User: The target is TsaE, a gammaproteobacterial protein involved in making the tRNA modification threonylcarbamoyladenosine. The binder is a nanobody.

Target: MPRPAISSRRSRASGACWPRTLRAVCPRCSTVTPPAPDPAWQLAVPDESAVARLAAAFAAELRPPMVVYLVGDLGAGKTTFARAYVHALGFEGYVKSPSYGLLETYETGGQCVLHLDLYRIEDPEELEYLAIRDLYRGNSVLLVEWPDRGANYLPIPDLVLEFSETNESRFIRCTAHSEAGRGLAKAVSDAG

Starting nanobody: QVQLVESGGGLVQAGGSLRLSCAASGSIANAPSMGWYRQAPGKQRELVAAIISKHLIVYADSVKGRFTLSRDNAKNTVYLQMNSLKPEDTAVYYCNVTEDREYWGQGTQVTVSS

In silico complex, binder last:
């Protein structure tokens, strides 16, 4: 299912163009084309149902393959998001926390969800043993909690969700780090 | 509005080194994300290296062990030290800083000749 392509009515992105992009030509650009506008956003998530609604929006818009880092303190909502995502794809079983075994996998909704939780990892080289590269395929979605504990043994993210709390209000900030991640971030933001 | 100015690009022989600098017009100490992307002719822009969530540094597989990302908060500058350069590193390199939105530099050309 093709989402509205960059070549639609807004193929000329405001303020930013790629020098040799296949998708957009900015009429205001000279010979150096600035990047397309970034759909970085932040959303208030006051309770678990708000986290679950966001996860459902991601499940509806995400097209594999995708690497998503879930960053935040204990209890910030990372696991709630991961569980809600798997359930939104139609999985009806119990979604276990992978913190002891590091990795749980779910085949559902046409995706292979790889839920990785590195909270208890002792040595980042253990990630090589898990053979994540072999498991990560065209239909895979990798959700990584505590990615800083994986050091250089993780794939780079397409998208990062940072779970935070400020003045007793809870937020999720989304930043994209690939074209696929930017597309997802925008699609979720547009879905509201 | 944050302005980003890249410098340090140029022509270099394979095996050589370059240091890219990105000077920001405002403080970057608390920026959620900052780093470098590159775009080679005919390819999509790809992440090279970034600091994520203020402390987590990630590198593209193709540059691990050769490139080092760093920052100097006193100078509001992000650096990319590029060693052991290869012709496939040839690209326009863009600085990126994310605050309330993404900010991008104009790009600096790196050309690695064989």
């Amino acid at each position: 299912m093709p989402r509205p392509a960059i070549s639609s009515r807004r193929s000329r992105a405001s303020g930013a163009c790629w020098p040799r992009t296949l998708r957009a030509v900015c009429p205001r650009c000279s010979t150096v084309t600035p990047p397309a506008p970034d759909p970085a956003w932040q959303l208030a998530v006051p309770d678990e149902s708000a986290v679950a609604r966001l996860a459902a929006a991601f499940a509806a818009e995400l097209r594999p393959p995708m690497v998503v880092y879930l960053v935040g303190d204990l209890g910030a909502g990372k696991t709630t998001f991961a569980r809600a995502y798997v359930h939104a794809l139609g999985f009806e079983g119990y979604v276990k926390s992978p913190s002891y075994g590091l990795l749980e996998t779910y085949e559902t909704g046409g995706q292979c969800v790889l839920h990785l939780d590195l909270y208890r990892i002792e040595d980042p080289e253990e990630l090589e043993y898990l053979a994540i590269r072999d498991l990560y395929r065209g239909n895979s979605v990798l959700l990584v909690e505590w990615p800083d504990r994986g050091a250089n043994y993780l794939p780079i993210p397409d998208l990062v969700l940072e779970f935070s709390e400020t003045n007793e209000s809870r937020f999720i900030r989304c930043t994209a780090h690939s074209e696929a991640g930017r597309g997802l971030a925008k699609a979720v933001s547009d879905a509201g | 509005q944050v302005q980003l100015v890249e410098s340090g690009g140029g022509l270099v022989q394979a095996g050589g080194s370059l240091r890219l600098s990105c000077a920001a017009s405002g403080s970057i100490a608390n920026a959620p994300s900052m780093g470098w992307y590159r775009q080679a002719p005919g390819k999509q822009r790809e992440l090279v290296a970034a600091i994520i969530s203020k402390h987590l540094i990630v590198y593209a597989d193709s540059v691990k062990g050769r490139f080092t990302l760093s920052r100097d908060n006193a100078k509001n500058t992000v650096y990319l030290q590029m060693n052991s350069l290869k012709p496939e590193d040839t690209a326009v390199y863009y600085c990126n800083v994310t605050e309330d939105r993404e900010y991008w530099g104009q790009g600096t050309q790196v050309t690695v000749s064989s």

What is the site like?

Reply: It spans strands and neighbouring loops and helices. The target's Tyr69, Val71, Ile156, Pro157 and Val160 offer largely nonpolar surface, alongside charged residues such as Asp148, Glu162, Arg173 and Arg182. Both the nanobody's CDR loops and its framework make contact. Numbering is sequential along each chain, with no antibody scheme. All structures and binding effects here are computed, not measured, and may be mistaken.

User: What happens in the first round, with Pro32→Lys and Leu56→Glu?

Reply: Predicted affinity is far lower. Pro32 in CDR1 originally rests against the target's Arg173, and Leu56 in CDR2 against its Tyr69, Pro147 and Asp148. The variant cannot be placed reliably. Glutamate might be repelled by Asp148, but the edits' effects cannot be separated. The starting nanobody remains the working design.

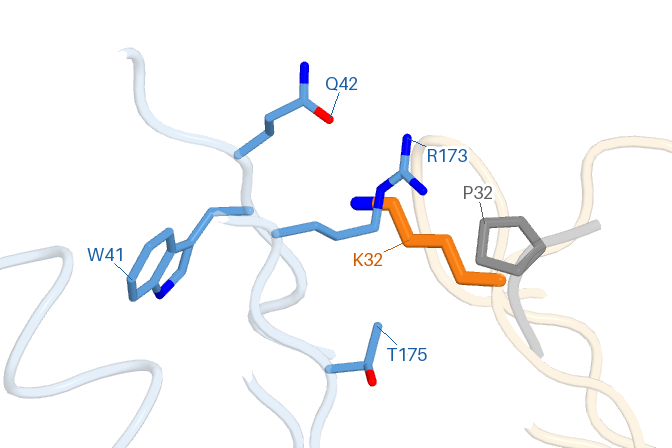
Pro32→Lys overlaid on the earlier pose, with the old side chain gray, the new one orange, and target Trp41, Gln42, Arg173 and Thr175 blue. These views use one predicted model apiece and draw its polar contacts as dashes; the text follows the consensus of the predictions, so the two can differ.

User: What about Val58→Leu?

Reply: It is predicted to bind much worse. Val58 in CDR2 sits against the target's Pro157, and with leucine no dependable pose emerges. Both side chains are hydrophobic, so the extra bulk may be the difficulty.

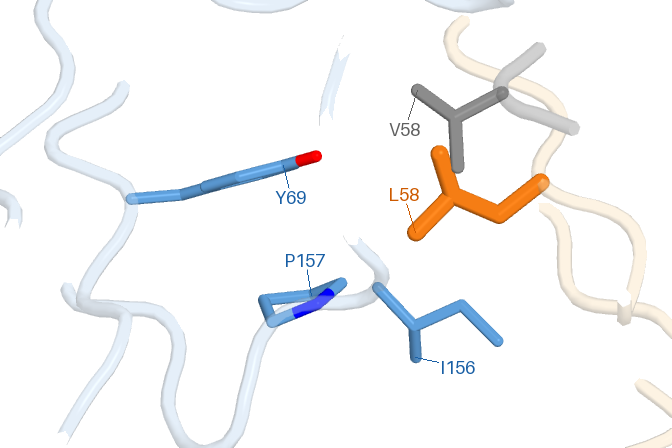
Val58→Leu beside target Tyr69, Ile156 and Pro157.

User: And Ser53→Arg with Leu56→Lys?

Reply: The pair underperforms badly in silico. Ser53 in CDR2 only grazes the target's Val71, Val160 and Glu162, while Leu56 supplies nonpolar packing. Long cationic side chains might be hard to accommodate despite the nearby acids, though their placement is too uncertain to tell.

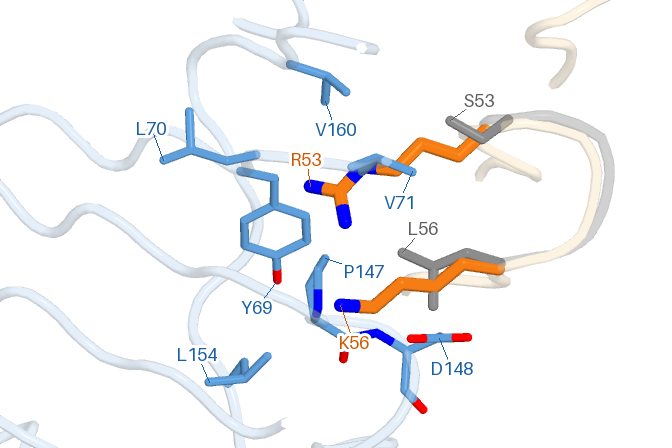
Ser53→Arg and Leu56→Lys overlaid on the earlier pose, near target Tyr69, Val71, Asp148 and Val160.

User: How do His55→Val and Ile57→Val fare?

Reply: Predicted affinity is lower. His55 in CDR2 hydrogen-bonds to the target's Asp148, which valine's side chain cannot do. Binder position 57 makes no lasting contact before or after. The nanobody also shifts, drawing its Ile52 off the target's Pro157. The lost hydrogen bond is a plausible cause, though not an isolated one.

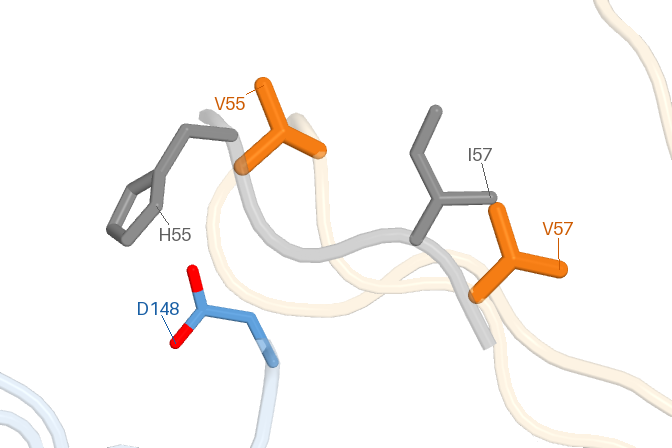
His55→Val and Ile57→Val with target Asp148.

User: What do Ile52→Gln and Ser53→Arg do together?

Reply: The variant is predicted to bind far worse. Ile52 in CDR2 lies against the target's Pro157, Val160 and His177, whereas the new residues have no trustworthy placement. Polar glutamine may suit that patch poorly, but the arginine could equally be responsible.

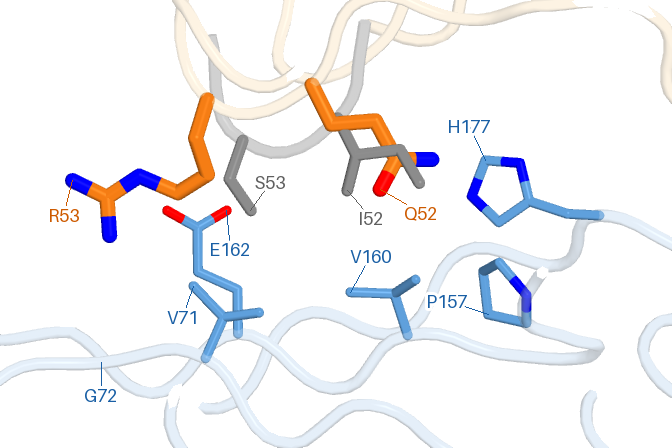
Ile52→Gln and Ser53→Arg overlaid on the earlier pose, near target Pro157, Val160, Glu162 and His177.

User: And Val58→Ile?

Reply: Predicted affinity is much lower. Isoleucine still meets the target's Pro157, but the pose moves. The binder's Tyr37 loses its packing against target His177, and its Ile52 leaves Pro157, although its Ser53 gains a hydrogen bond to target Glu162. Together with the leucine result, this suggests little room for an extra carbon.

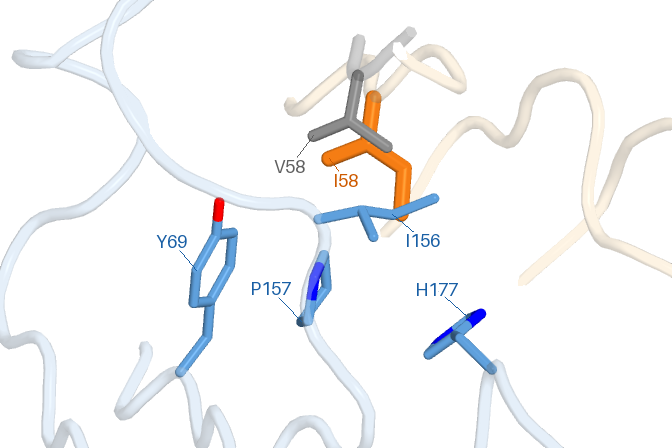
Val58→Ile among target Tyr69, Ile156, Pro157 and His177.

User: What about Leu56→Ile?

Reply: It outperforms the working design in silico and is carried forward. The side chain stays against the target's Asp148 but trades Tyr69 and Pro147 for Val71. The pose adjusts, and framework Arg45 leaves the target's Pro35. Isoleucine is the same size as leucine but branches nearer the backbone, so shape probably explains the gain.

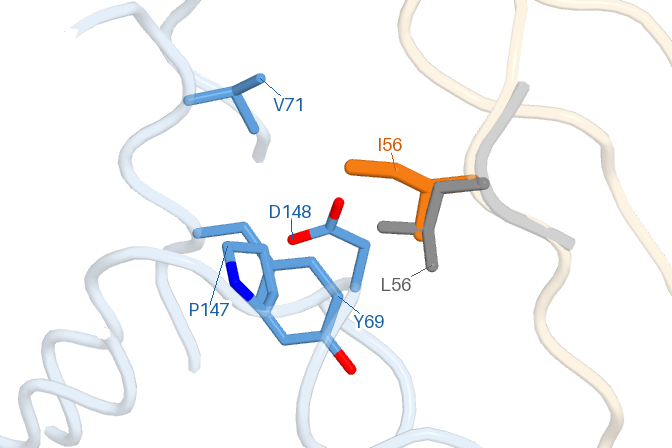
Leu56→Ile with target Tyr69, Val71, Pro147 and Asp148.

User: How does the round with Thr98→Gly and Asp100→Ser go?

Reply: Predicted affinity is far lower than the new working design's. In CDR3, Thr98 rests on the target's Thr175 and Asp100 brushes its Ala40; both replacements merely skim its Arg173. The nanobody shifts, and framework Tyr37 loses its hydrogen bond to target Arg182. Reduced packing or a looser loop could contribute.

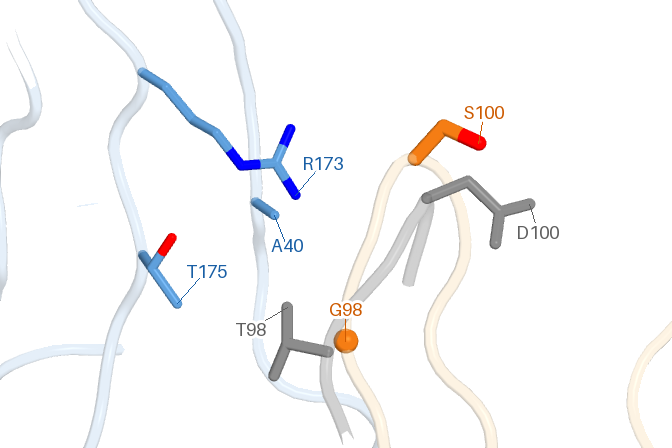
Thr98→Gly and Asp100→Ser near target Ala40, Arg173 and Thr175.

User: And Ile56→Val?

Reply: This is predicted to bind much worse. Isoleucine's contacts with target Val71 and Asp148 give way to an uncertain pose. Valine keeps the branching but is one carbon smaller, so reach seems to matter too.

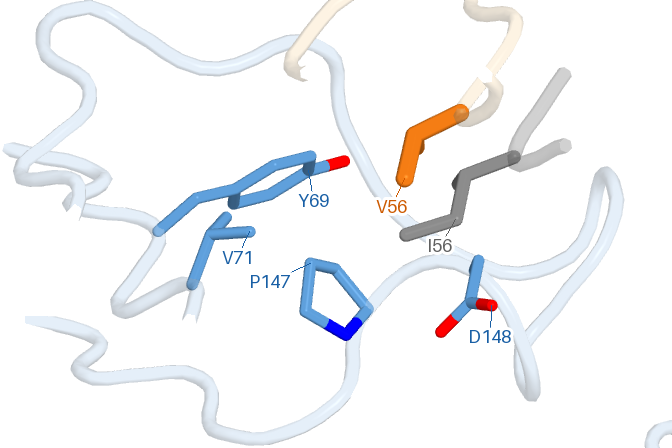
Ile56→Val with target Tyr69, Val71, Pro147 and Asp148.

User: What does Ser53→Arg do alone?

Reply: It underperforms by a wide margin in silico, leaving no reliable pose. Serine's light contact with target Val71, Val160 and Glu162 apparently does not mean there is room for arginine. This edit might alone account for the earlier paired results that include it.

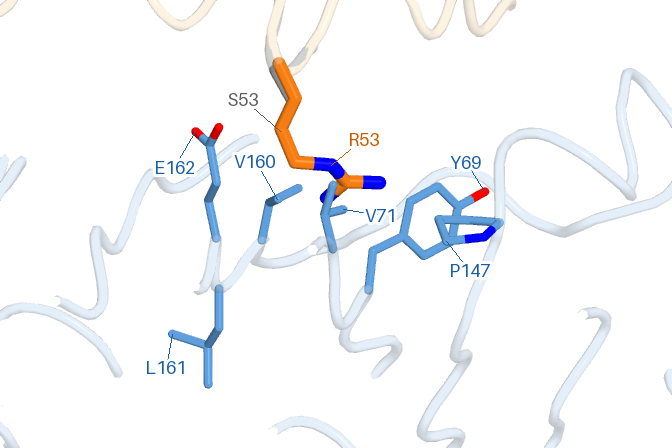
Ser53→Arg overlaid on the earlier pose, near target Val71, Val160 and Glu162.

User: What about Ser33→Gly?

Reply: Predicted affinity is far lower. Ser33 in CDR1 only brushes the target's His177, yet the variant finds no convincing placement. The contacts do not explain this; added backbone flexibility is one possibility.

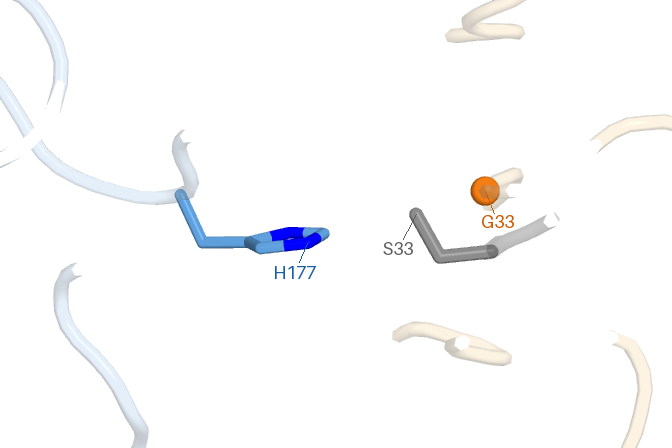
Ser33→Gly beside target His177.

User: And Pro32→Trp with Ile52→Val?

Reply: Predicted affinity is higher, and both join Ile56 in the working design. Where proline meets just the target's Arg173, tryptophan also covers its Ala40, Trp41, Gln42 and Thr175. In the shifted pose, Val52 retains target Val160 and His177 but not Pro157. A broad aromatic ring lying across the strands plausibly helps, although neither edit is tested alone.

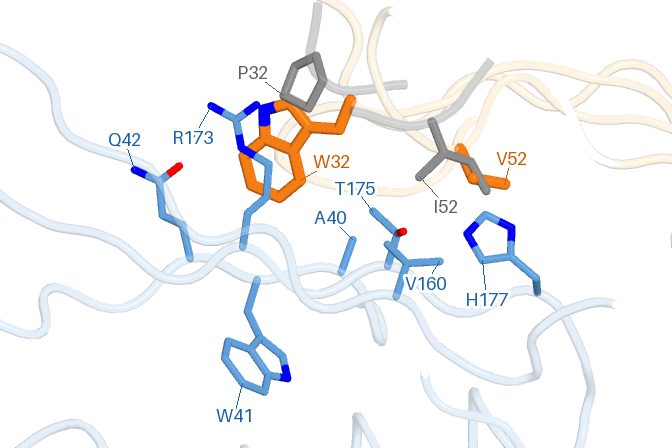
Pro32→Trp and Ile52→Val with target Trp41, Gln42, Val160, Arg173, Thr175 and His177.

User: How does Ile56→His fare?

Reply: It is predicted to bind far worse. Histidine keeps target Asp148 but leaves Val71 for Tyr69 and Pro147, much as leucine sits. As the pose moves, the binder's Arg45 and Thr98 gain packing, but its Ser53 loses the working design's hydrogen bond to target Glu162, and its Arg101 leaves target Asp38. A polar ring seems a poor substitute for isoleucine's shape.

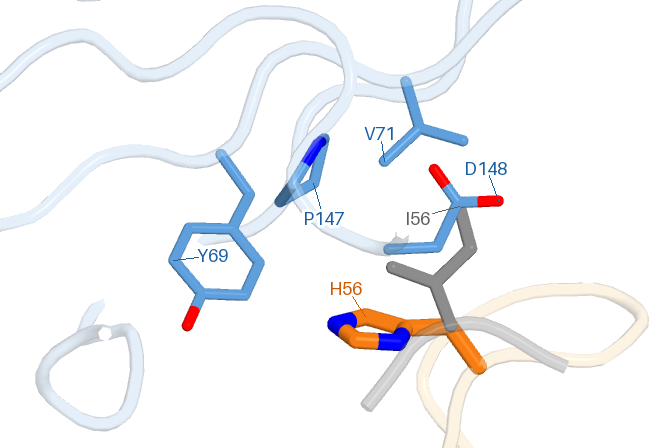
Ile56→His with target Tyr69, Val71, Pro147 and Asp148.

User: What about Ser53→Arg with Val58→Ser?

Reply: They underperform heavily in silico. In the working design, Ser53 hydrogen-bonds to target Glu162 and Val58 nestles against target Tyr69 and Pro157; the variant has no dependable pose. Since the arginine is already unfavorable alone, this says little about serine at 58.

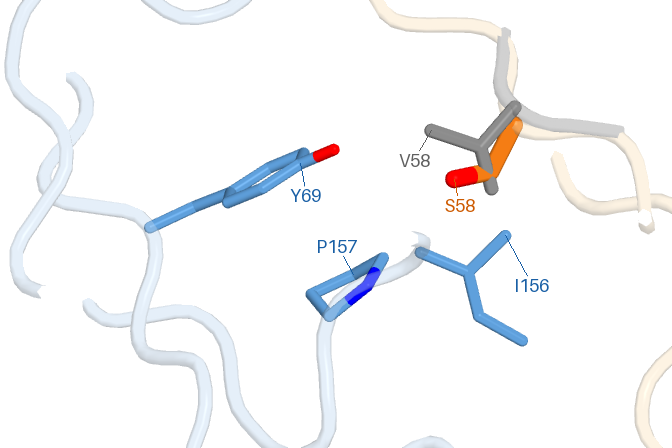
Val58→Ser overlaid on the earlier pose, near target Tyr69, Ile156 and Pro157.

User: And Glu99→Trp?

Reply: It is predicted to bind better and is kept. Glu99 in CDR3 grazes the target's Ala40, while tryptophan makes no persistent contact, so the benefit looks indirect. The binder's Arg101 gains a salt bridge to target Asp38, and its Glu102 no longer sits near Asp38's like charge and now leans on target Arg182. Removing an acid may help the loop settle this way.

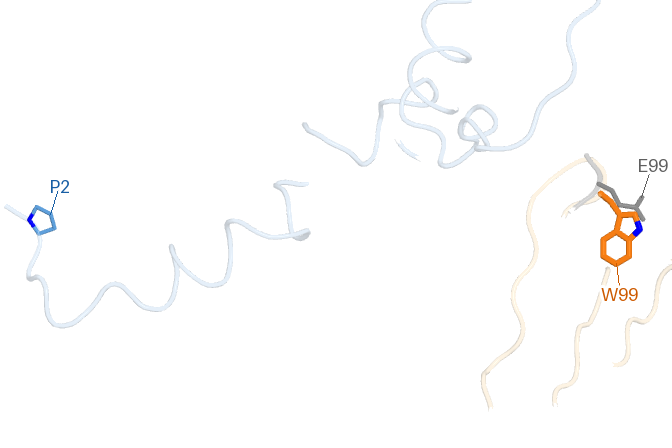
Glu99→Trp with target Pro2.

User: Which design is best overall?

Reply: The one carrying Pro32→Trp, Ile52→Val, Leu56→Ile and Glu99→Trp. Its predicted affinity is far higher than the starting nanobody's, and its interface is modelled with confidence.

Final nanobody: QVQLVESGGGLVQAGGSLRLSCAASGSIANAWSMGWYRQAPGKQRELVAAIVSKHIIVYADSVKGRFTLSRDNAKNTVYLQMNSLKPEDTAVYYCNVTWDREYWGQGTQVTVSS

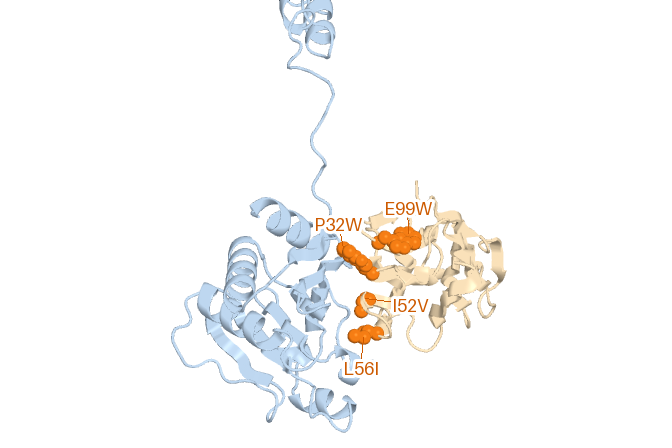
The final complex, with the target pale blue, the binder pale orange and side chains that differ from the start as orange spheres.

User: So what does this target want from a binder?

Reply: The predictions favor closely sized aliphatic residues in CDR2: isoleucine at 56 against target Val71, valine at 58 against Ile156 and Pro157, and valine or isoleucine at 52 against Val160 and His177. They also favor a small hydrogen-bonding serine at 53, facing target Glu162, and a broad tryptophan at 32, at least alongside Val52.

The framework contributes too: Tyr37 hydrogen-bonds to target His177 and Arg182, Arg45 pairs with target Glu179, Leu47 covers target Ile156, Lys64 bonds to the backbone of target Asn152, and Trp104 lies against target Arg182. In CDR3, complementary charges are favored, with Arg101 facing target Asp38 and Glu102 facing target Arg182, apparently helped by Trp99.

The predictions disfavor arginine at binder position 53, leucine or isoleucine at 58, valine or histidine at 56, and glycine at 33. Charged residues at 56, losing His55, and trimming Thr98 and Asp100 also look unfavorable, though that evidence comes only from paired edits.